A binder at this site had to cover exposed tyrosine, leucine and proline side chains while also accommodating the charged residues and backbone polar groups around them. The site belonged to the HTH-type transcriptional repressor yvoA from Eubacteriales and comprised two short strands, the turn between them, and neighbouring helices and loops. Every structure and outcome described here was computed, and none came from a measurement.

Target sequence: MFSLRLQGGIPLSEQLEARIAELIIGGEMAENEKLPAVREVAKALTINPNTVQKTYRQLEQRGLIYSLPGKGSYVAERSQYSSAVLEKATEEFCKAVEDGVKSGLTGEMMKAAVDAVINKEGKV

Starting nanobody (VHH) sequence: EVQLVESGGGLVQPGGSLTLSCAASGFTFSNKNSAWYRQAPGKKRELVAGITSTGITNYMDSVKGRFTISRDNAKNSVYLQMNSLRAEDTAVYYCATALNDDDDDDDEDNLLWGQGTLVTVSS

A model of the two together, with the target as the first chain:
């Protein structure tokens, strides 16, 4: 069952979605592992089942989980969701770039920051 | 009218092949998840293969590598290609679709079901 400390100021479904996505992308949940039933999660976290249903729908739209009629929801295979993960990461990056422009960062400053981050990560 | 209609069942020899079809009507098919189930005489109905609206597939272990589920949204149809058939594949095959995306879909009784198509693999 998922463990989560819920914080105010952020919609509950977004917090739960982010936590489950982290577990899936980080490999802590295995491919084709069955997710708990919506009502079981709602009971464990003491939240409205509709919030959990919305979370599962959002994860399915991202390709991180899939639902089998009559059997519930399961973790998608990595080959099935890699493009969805990249699309989401790109969207978040572009949002940060927009915020940087509004705060006065120049294109050269942002490119230098990207290069600095990539060198720390040791990625090509 | 909201319905699923299976076809393509029949008698086939072991090692043979069949293609089952399931035509959907009366609802928007392209955003629904669908599955094939089967029920052999005296056994509980079991999931054979599932396919999501985005094309993600899943198979029961005994059919992996032999069966392929696919969909054609333009024709509102789901298919099951069955190869290398064995006597234990003999069953009535049912198409099922989850219509209500507001419900927990762990319950087979909440699915839209077809009437079934019989597959007999003679030994």
């Amino acid at each position: 069952m998922f463990s989560l400390r819920l914080q105010g100021g952020i919609p509950l479904s977004e917090q739960l979605e982010a936590r489950i996505a982290e577990l899936i992308i980080g490999g802590e949940m295995a491919e084709n592992e069955k997710l708990p039933a919506v009502r079981e999660v709602a009971k464990a976290l003491t939240i409205n089942p509709n919030t959990v249903q919305k979370t599962y729908r959002q994860l399915e739209q991202r390709g991180l989980i899939y639902s089998l009629p009559g059997k519930g929801s399961y973790v998608a295979e990595r080959s099935q969701y890699s493009s969805a993960v990249l699309e989401k990461a790109t969207e978040e990056f572009c949002k940060a770039v927009e915020d940087g422009v509004k705060s006065g960062l120049t294109g050269e400053m942002m490119k230098a920051a990207v290069d600095a981050v990539i060198n720390k990560e040791g990625k090509v | 009218e909201v319905q699923l209609v299976e076809s393509g069942g029949g008698l086939v020899q072991p090692g043979g092949s069949l293609t089952l079809s399931c035509a959907a009507s009366g609802f928007t098919f392209s955003n629904k998840n669908s599955a094939w189930y089967r029920q052999a005489p005296g056994k509980k109905r079991e999931l054979v293969a599932g396919i999501t609206s985005t094309g993600i597939t899943n198979y029961m272990d005994s059919v992996k590598g032999r069966f392929t589920i696919s969909r054609d949204n333009a024709k509102n149809s789901v298919y099951l290609q069955m190869n290398s058939l064995r006597a234990e594949d003999t069953a009535v095959y049912y198409c099922a679709t989850a219509l209500n995306d507001d419900d927990d879909d762990d319950d087979e009784d909440n699915l839209l079901w077809g009437q079934g198509t019989l597959v007999t693999v003679s030994s």

Residues were numbered sequentially along each chain rather than by an antibody scheme. In the starting model, binder N33, A35, Y37, A98 and L111 surrounded target P69 in the turn. CDR2 lay against target Y66, and an acidic CDR3 ran past target K71 towards the helices. Each round changed the parent sequence, meaning the best binder up to that point.

Round 1 combined D106H and L111H in CDR3, and the predicted effect was strongly negative. Binder L111 had rested on target P69 and G70, whereas D106 had only grazed the surface. The variant could not be placed reliably. Losing the leucine's nonpolar contact was a plausible cause, but the two changes were not separated.

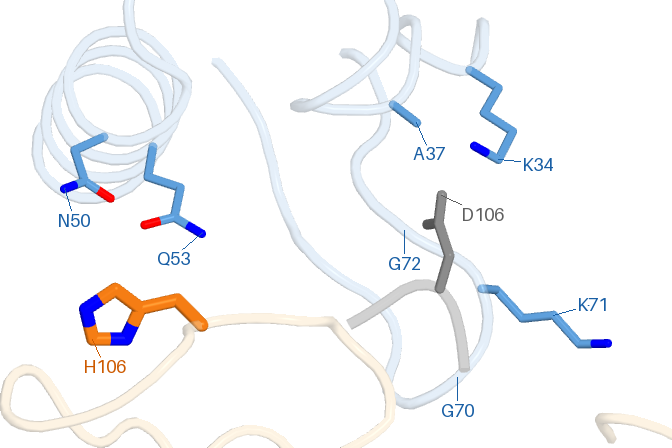
D106H, overlaid on the parent pose near target K34, A37 and G70 to G72, with the old side chain gray, the new one orange and the target blue. Each close-up shows one of several predicted models, with close polar atoms joined by dashes; the text follows the consensus of the predictions, so the two can differ.

In round 2, G50W in CDR2 and D105L in CDR3 sharply decreased predicted affinity. Binder G50 had sat just within reach of target L68, and the D105 backbone had hydrogen-bonded to the backbone of target G70 and K71. No dependable pose emerged, perhaps because tryptophan needed room that a glycine position lacked.

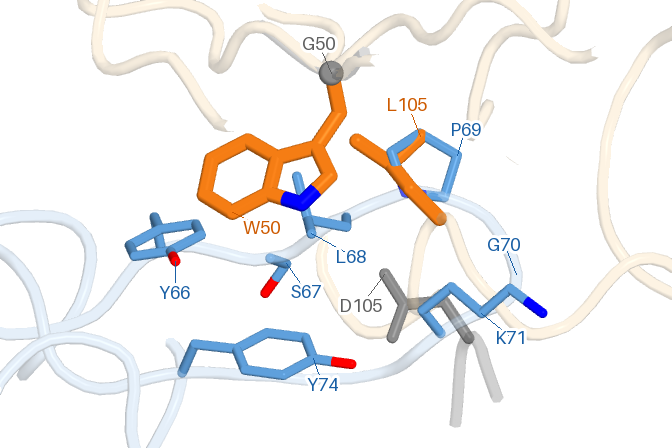
G50W and D105L, overlaid on the parent pose beside target Y66 to K71.

The CDR2 change N58L, in round 3, was predicted to be damaging. The asparagine had hydrogen-bonded to target Y66 and lain against both Y66 and L68. A branched, wholly nonpolar side chain may have suited this spot poorly, although the pose was too uncertain to show why.

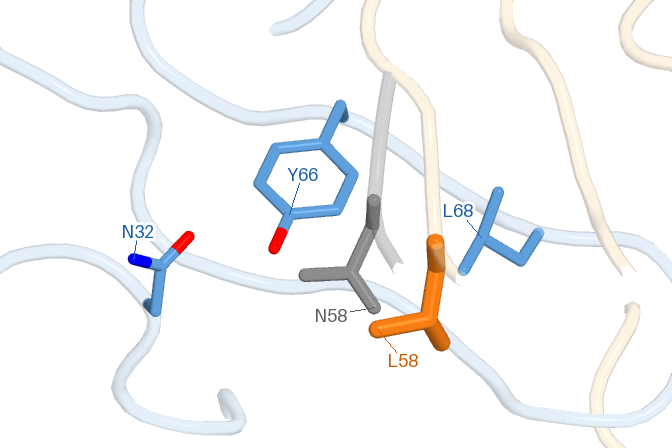
N58L with target N32, Y66 and L68.

Round 4 tested D106G in CDR3, which was predicted to be tolerated, with no advantage. Glycine, like the aspartate, only skimmed the target turn. Binder D101 and D105 gained salt bridges to target R57 and R39, respectively, while D105 lost its backbone bond to target G70. These shifts may have offset one another, and the change was not kept.

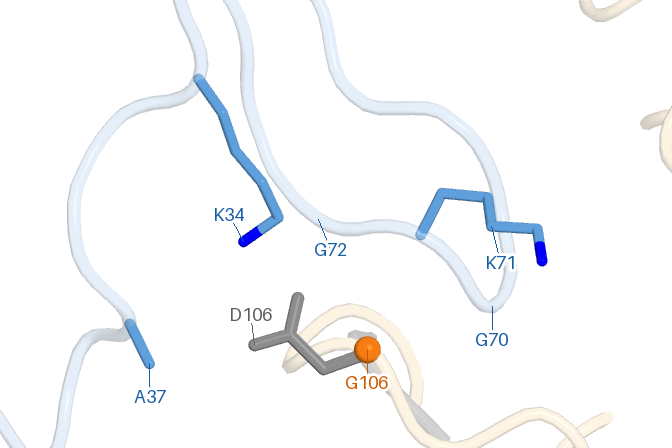
D106G with target K34, A37 and G70 to G72.

With N58V and L111Y, the round 5 variant was expected to be a much weaker binder. It replaced both the asparagine on target Y66 and the leucine on target P69, and had no reliable pose. Valine could not supply a polar group and tyrosine may have crowded the turn, so either could have contributed.

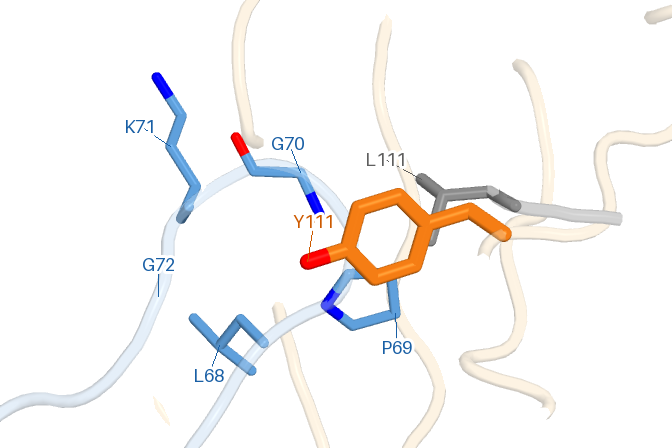
L111Y with target L68 to G72.

Round 6 paired G50M with L111H, and predicted affinity decreased steeply. Methionine added bulk beside target L68, while histidine put a polar ring where leucine had covered target P69 and G70. Without a credible complex, the loss could not be assigned to either change.

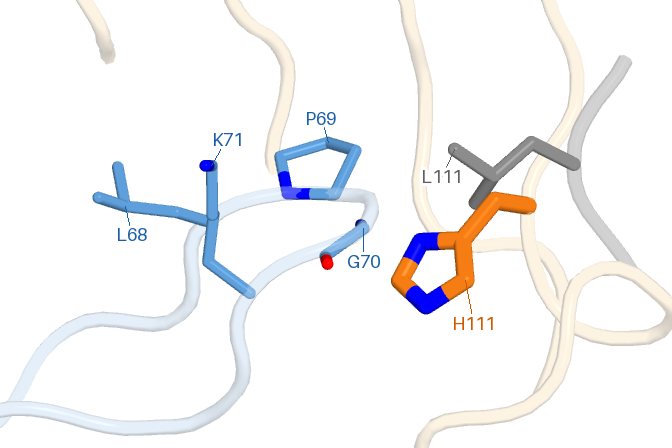
L111H with target L68 to K71.

For G50V and the CDR3 change A98F, in round 7, the predicted effect was markedly negative. Binder A98 had touched target P69 with only a methyl group for a side chain. Both changes enlarged small residues facing the target, which suggested crowding, though the variant's position remained unresolved.

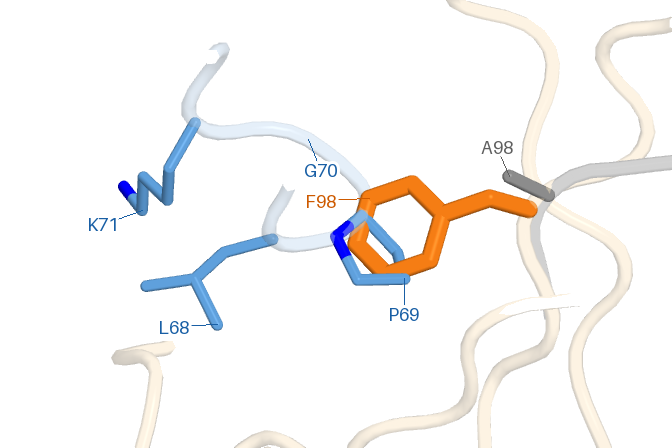
A98F, overlaid on the parent pose near target L68 to K71.

Round 8 introduced D105L and E108L in CDR3, a pair predicted to be severely damaging. Binder E108 had lain against target G70 and formed a salt bridge with K71, next to the backbone bonds made by binder D105. No trustworthy pose was obtained. Leucine cannot pair with a lysine's charge, so lost electrostatic complementarity was one possible explanation.

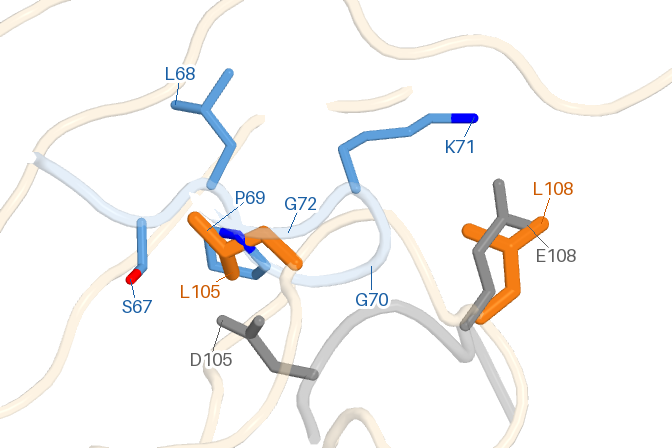
D105L and E108L, overlaid on the parent pose beside target S67 to G72.

A98Y and E108H followed in round 9 and greatly decreased predicted affinity. A large ring replaced the methyl group on target P69, and a mostly neutral histidine replaced the acidic partner of target K71. Either might have disrupted the fit around the turn, but the modelled arrangement was too uncertain to tell.

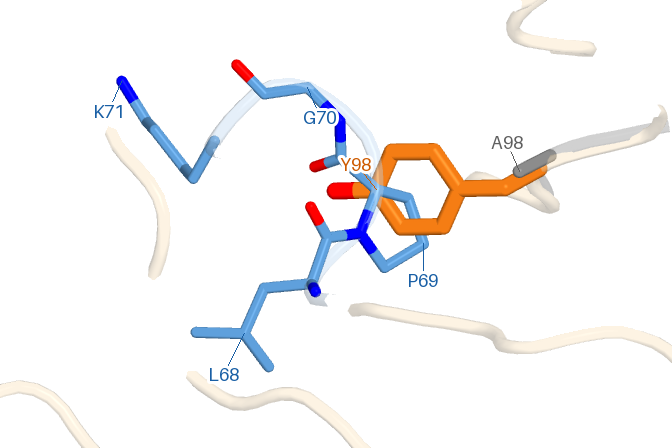
A98Y, overlaid on the parent pose near target L68 to K71.

In round 10, I56H in CDR2 and D103Y in CDR3 had a roughly neutral predicted effect. Binder D103 had scarcely reached target Q53, whereas Y103 lay against target R57 and S67 and hydrogen-bonded to E60. Binder H56, however, gave up the isoleucine's contacts with target Y66 and Q80 and merely brushed G63. Binder D101 also gained a salt bridge to target R57, and D105 lost its bond to target G70. Gains and losses appeared to cancel, and neither change was retained.

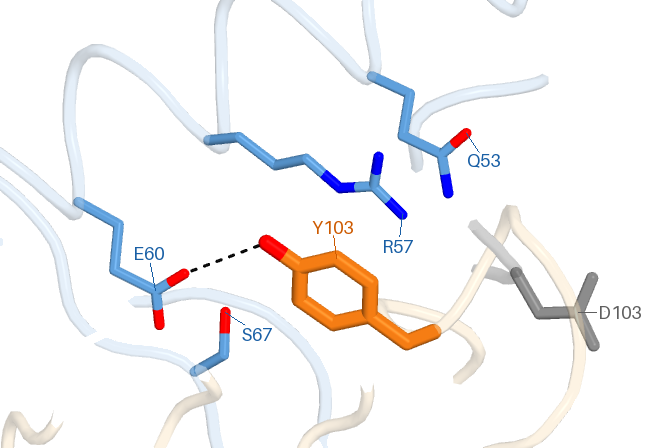
D103Y with target Q53, R57, E60 and S67.

Round 11 made the single change G50D, which was predicted to be highly damaging. A carboxylate replaced the glycine next to nonpolar target L68, and no convincing pose remained. Since variants carrying tryptophan, methionine or valine here had also fared badly, limited space was a more general explanation than charge.

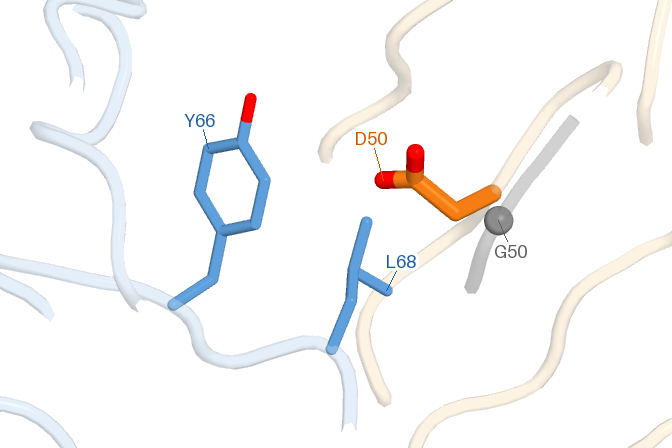
G50D with target Y66 and L68.

D107M, in round 12, left predicted affinity essentially unchanged. Both side chains at this CDR3 position made only glancing contact with target G70. Hydrogen bonds from binder D102 to target Q53 and from binder D104 to target V38 disappeared, suggesting that they had contributed little. The parent sequence stayed as it was.

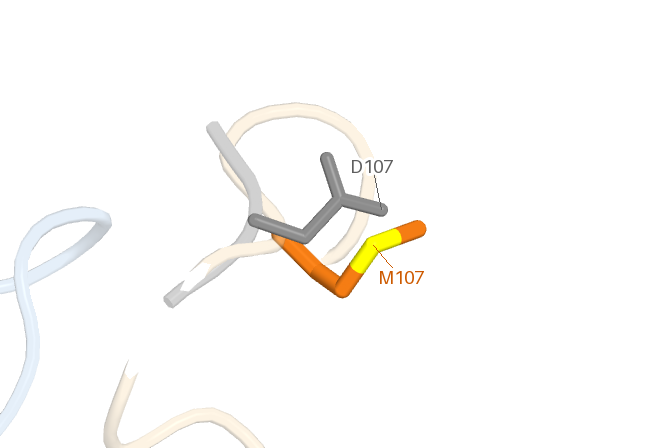
D107M, with no target residue close enough to be drawn.

The round 13 variant, A35M in CDR1, was expected to be a far weaker binder. The alanine had sat directly against target P69, and the variant could not be positioned with confidence. The longer methionine probably intruded on the space occupied by the proline ring.

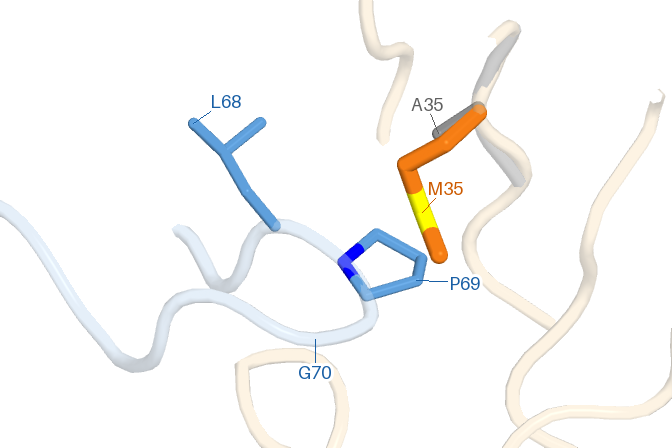
A35M, overlaid on the parent pose near target L68, P69 and G70.

Round 14 joined N33I in CDR1 to N58Q, with a strongly negative predicted effect. The two asparagines had hydrogen-bonded to target E60 and Y66, respectively. Isoleucine removed one amide and glutamine extended the other by a carbon, but with no reliable pose their contributions remained unclear.

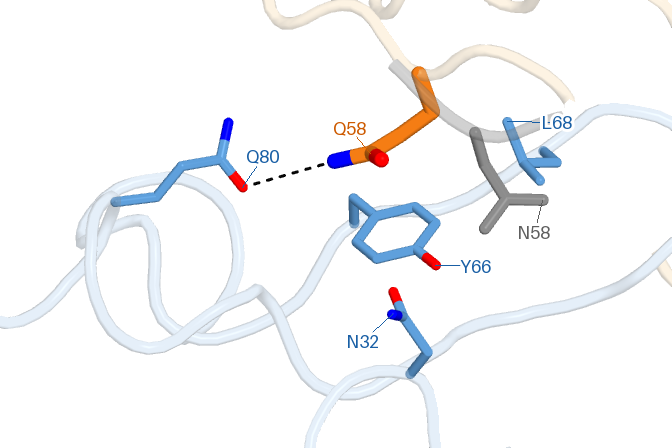
N58Q with target N32, Y66, L68 and Q80.

In round 15, D104F in CDR3 increased predicted affinity. The aspartate had hydrogen-bonded to the backbone of target V38. Phenylalanine instead settled among target V38, Q53, Y56, R57 and S67, between the helices and a strand. Burying the ring apparently outweighed the loss of that hydrogen bond and of the one between binder D105 and target G70. This variant became the parent sequence.

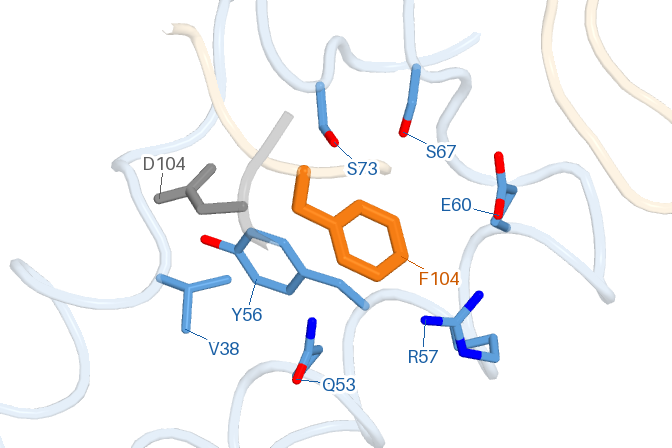
D104F with target V38, Q53, Y56, R57 and S67.

Round 16 applied N33I alone to the new parent sequence, and the change was predicted to be damaging. Binder N33 had touched target P69 and hydrogen-bonded to E60 and the S67 backbone. Isoleucine lay along target S67, L68 and P69 but could form neither bond, which likely explained the decline. Contacts also shifted elsewhere: binder L47 and I56 left target K71 and Y66, while binder T52 and D106 met target E60 and K34.

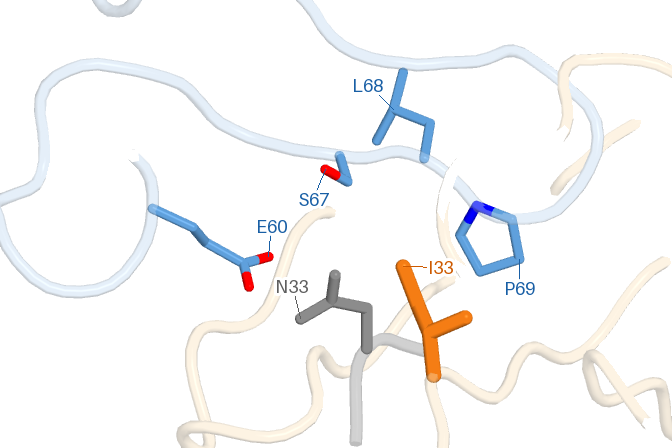
N33I with target E60, S67, L68 and P69.

L111V, in round 17, was predicted to be tolerated but brought no gain. Valine kept the contact with target P69 and lost that with G70, while binder D103 came to rest on target S67. An aliphatic contact with the proline seemed sufficient here. The parent sequence kept its leucine.

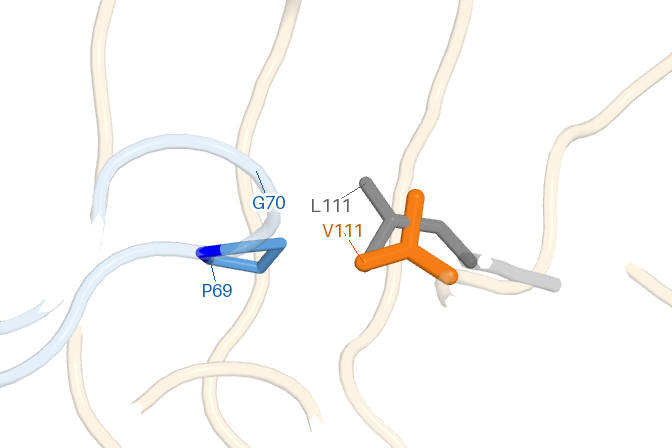
L111V with target P69 and G70.

Round 18 combined I56Y and N58H in CDR2, and the predicted effect was positive. Binder Y56 preserved the contacts with target Y66 and Q80, reached A76 and hydrogen-bonded to the E77 backbone. Binder H58 stayed against target Y66 and L68 without the asparagine's hydrogen bond, which was therefore dispensable in this setting. Broader coverage by the two rings may have produced the gain, although neither was tested alone. Both were kept.

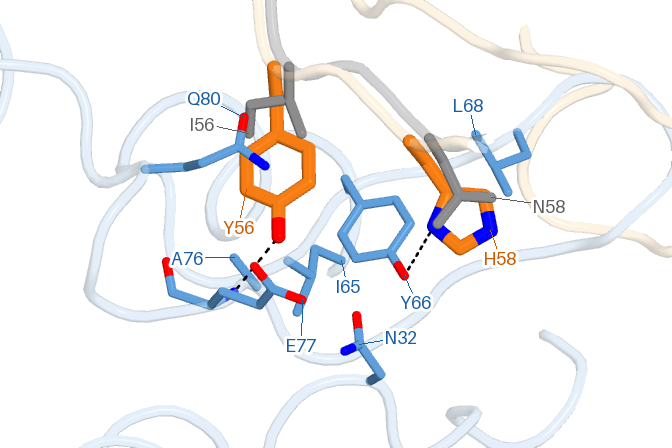
I56Y and N58H with target Y66, L68, A76, E77 and Q80.

The best design overall thus carried I56Y, N58H and D104F. It was expected to be a much stronger binder than the starting sequence, and its interface was modelled with moderate confidence.

Final sequence: EVQLVESGGGLVQPGGSLTLSCAASGFTFSNKNSAWYRQAPGKKRELVAGITSTGYTHYMDSVKGRFTISRDNAKNSVYLQMNSLRAEDTAVYYCATALNDDDFDDDEDNLLWGQGTLVTVSS

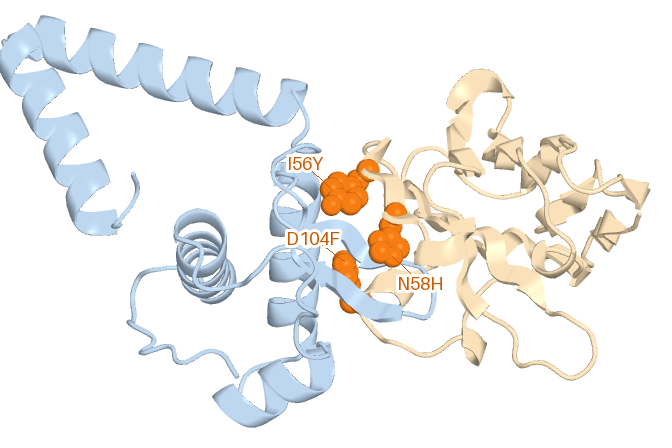
The final complex, with the target pale blue, the binder pale orange and the I56Y, N58H and D104F side chains as orange spheres.

Taken together, the predictions favored a close fit around target L68 and P69, with small binder residues at A35, G50 and, less directly tested, A98, and leucine or valine at 111. Polar contacts bordered this fit, with binder N33 bonding to target E60 and S67, binder Y37 to the target P69 backbone, and binder E108 pairing with target K71. They also favored phenylalanine at binder 104 against the helices, and tyrosine with histidine at binder 56 and 58 over target Y66, while binder 106 and 107 tolerated the replacements tried. They disfavored added bulk at binder 35 or 50 and aliphatic replacements at 33 or 58. On the evidence of paired changes only, they also argued against rings at binder 98 or 111, leucine at 105 and loss of the acid at 108.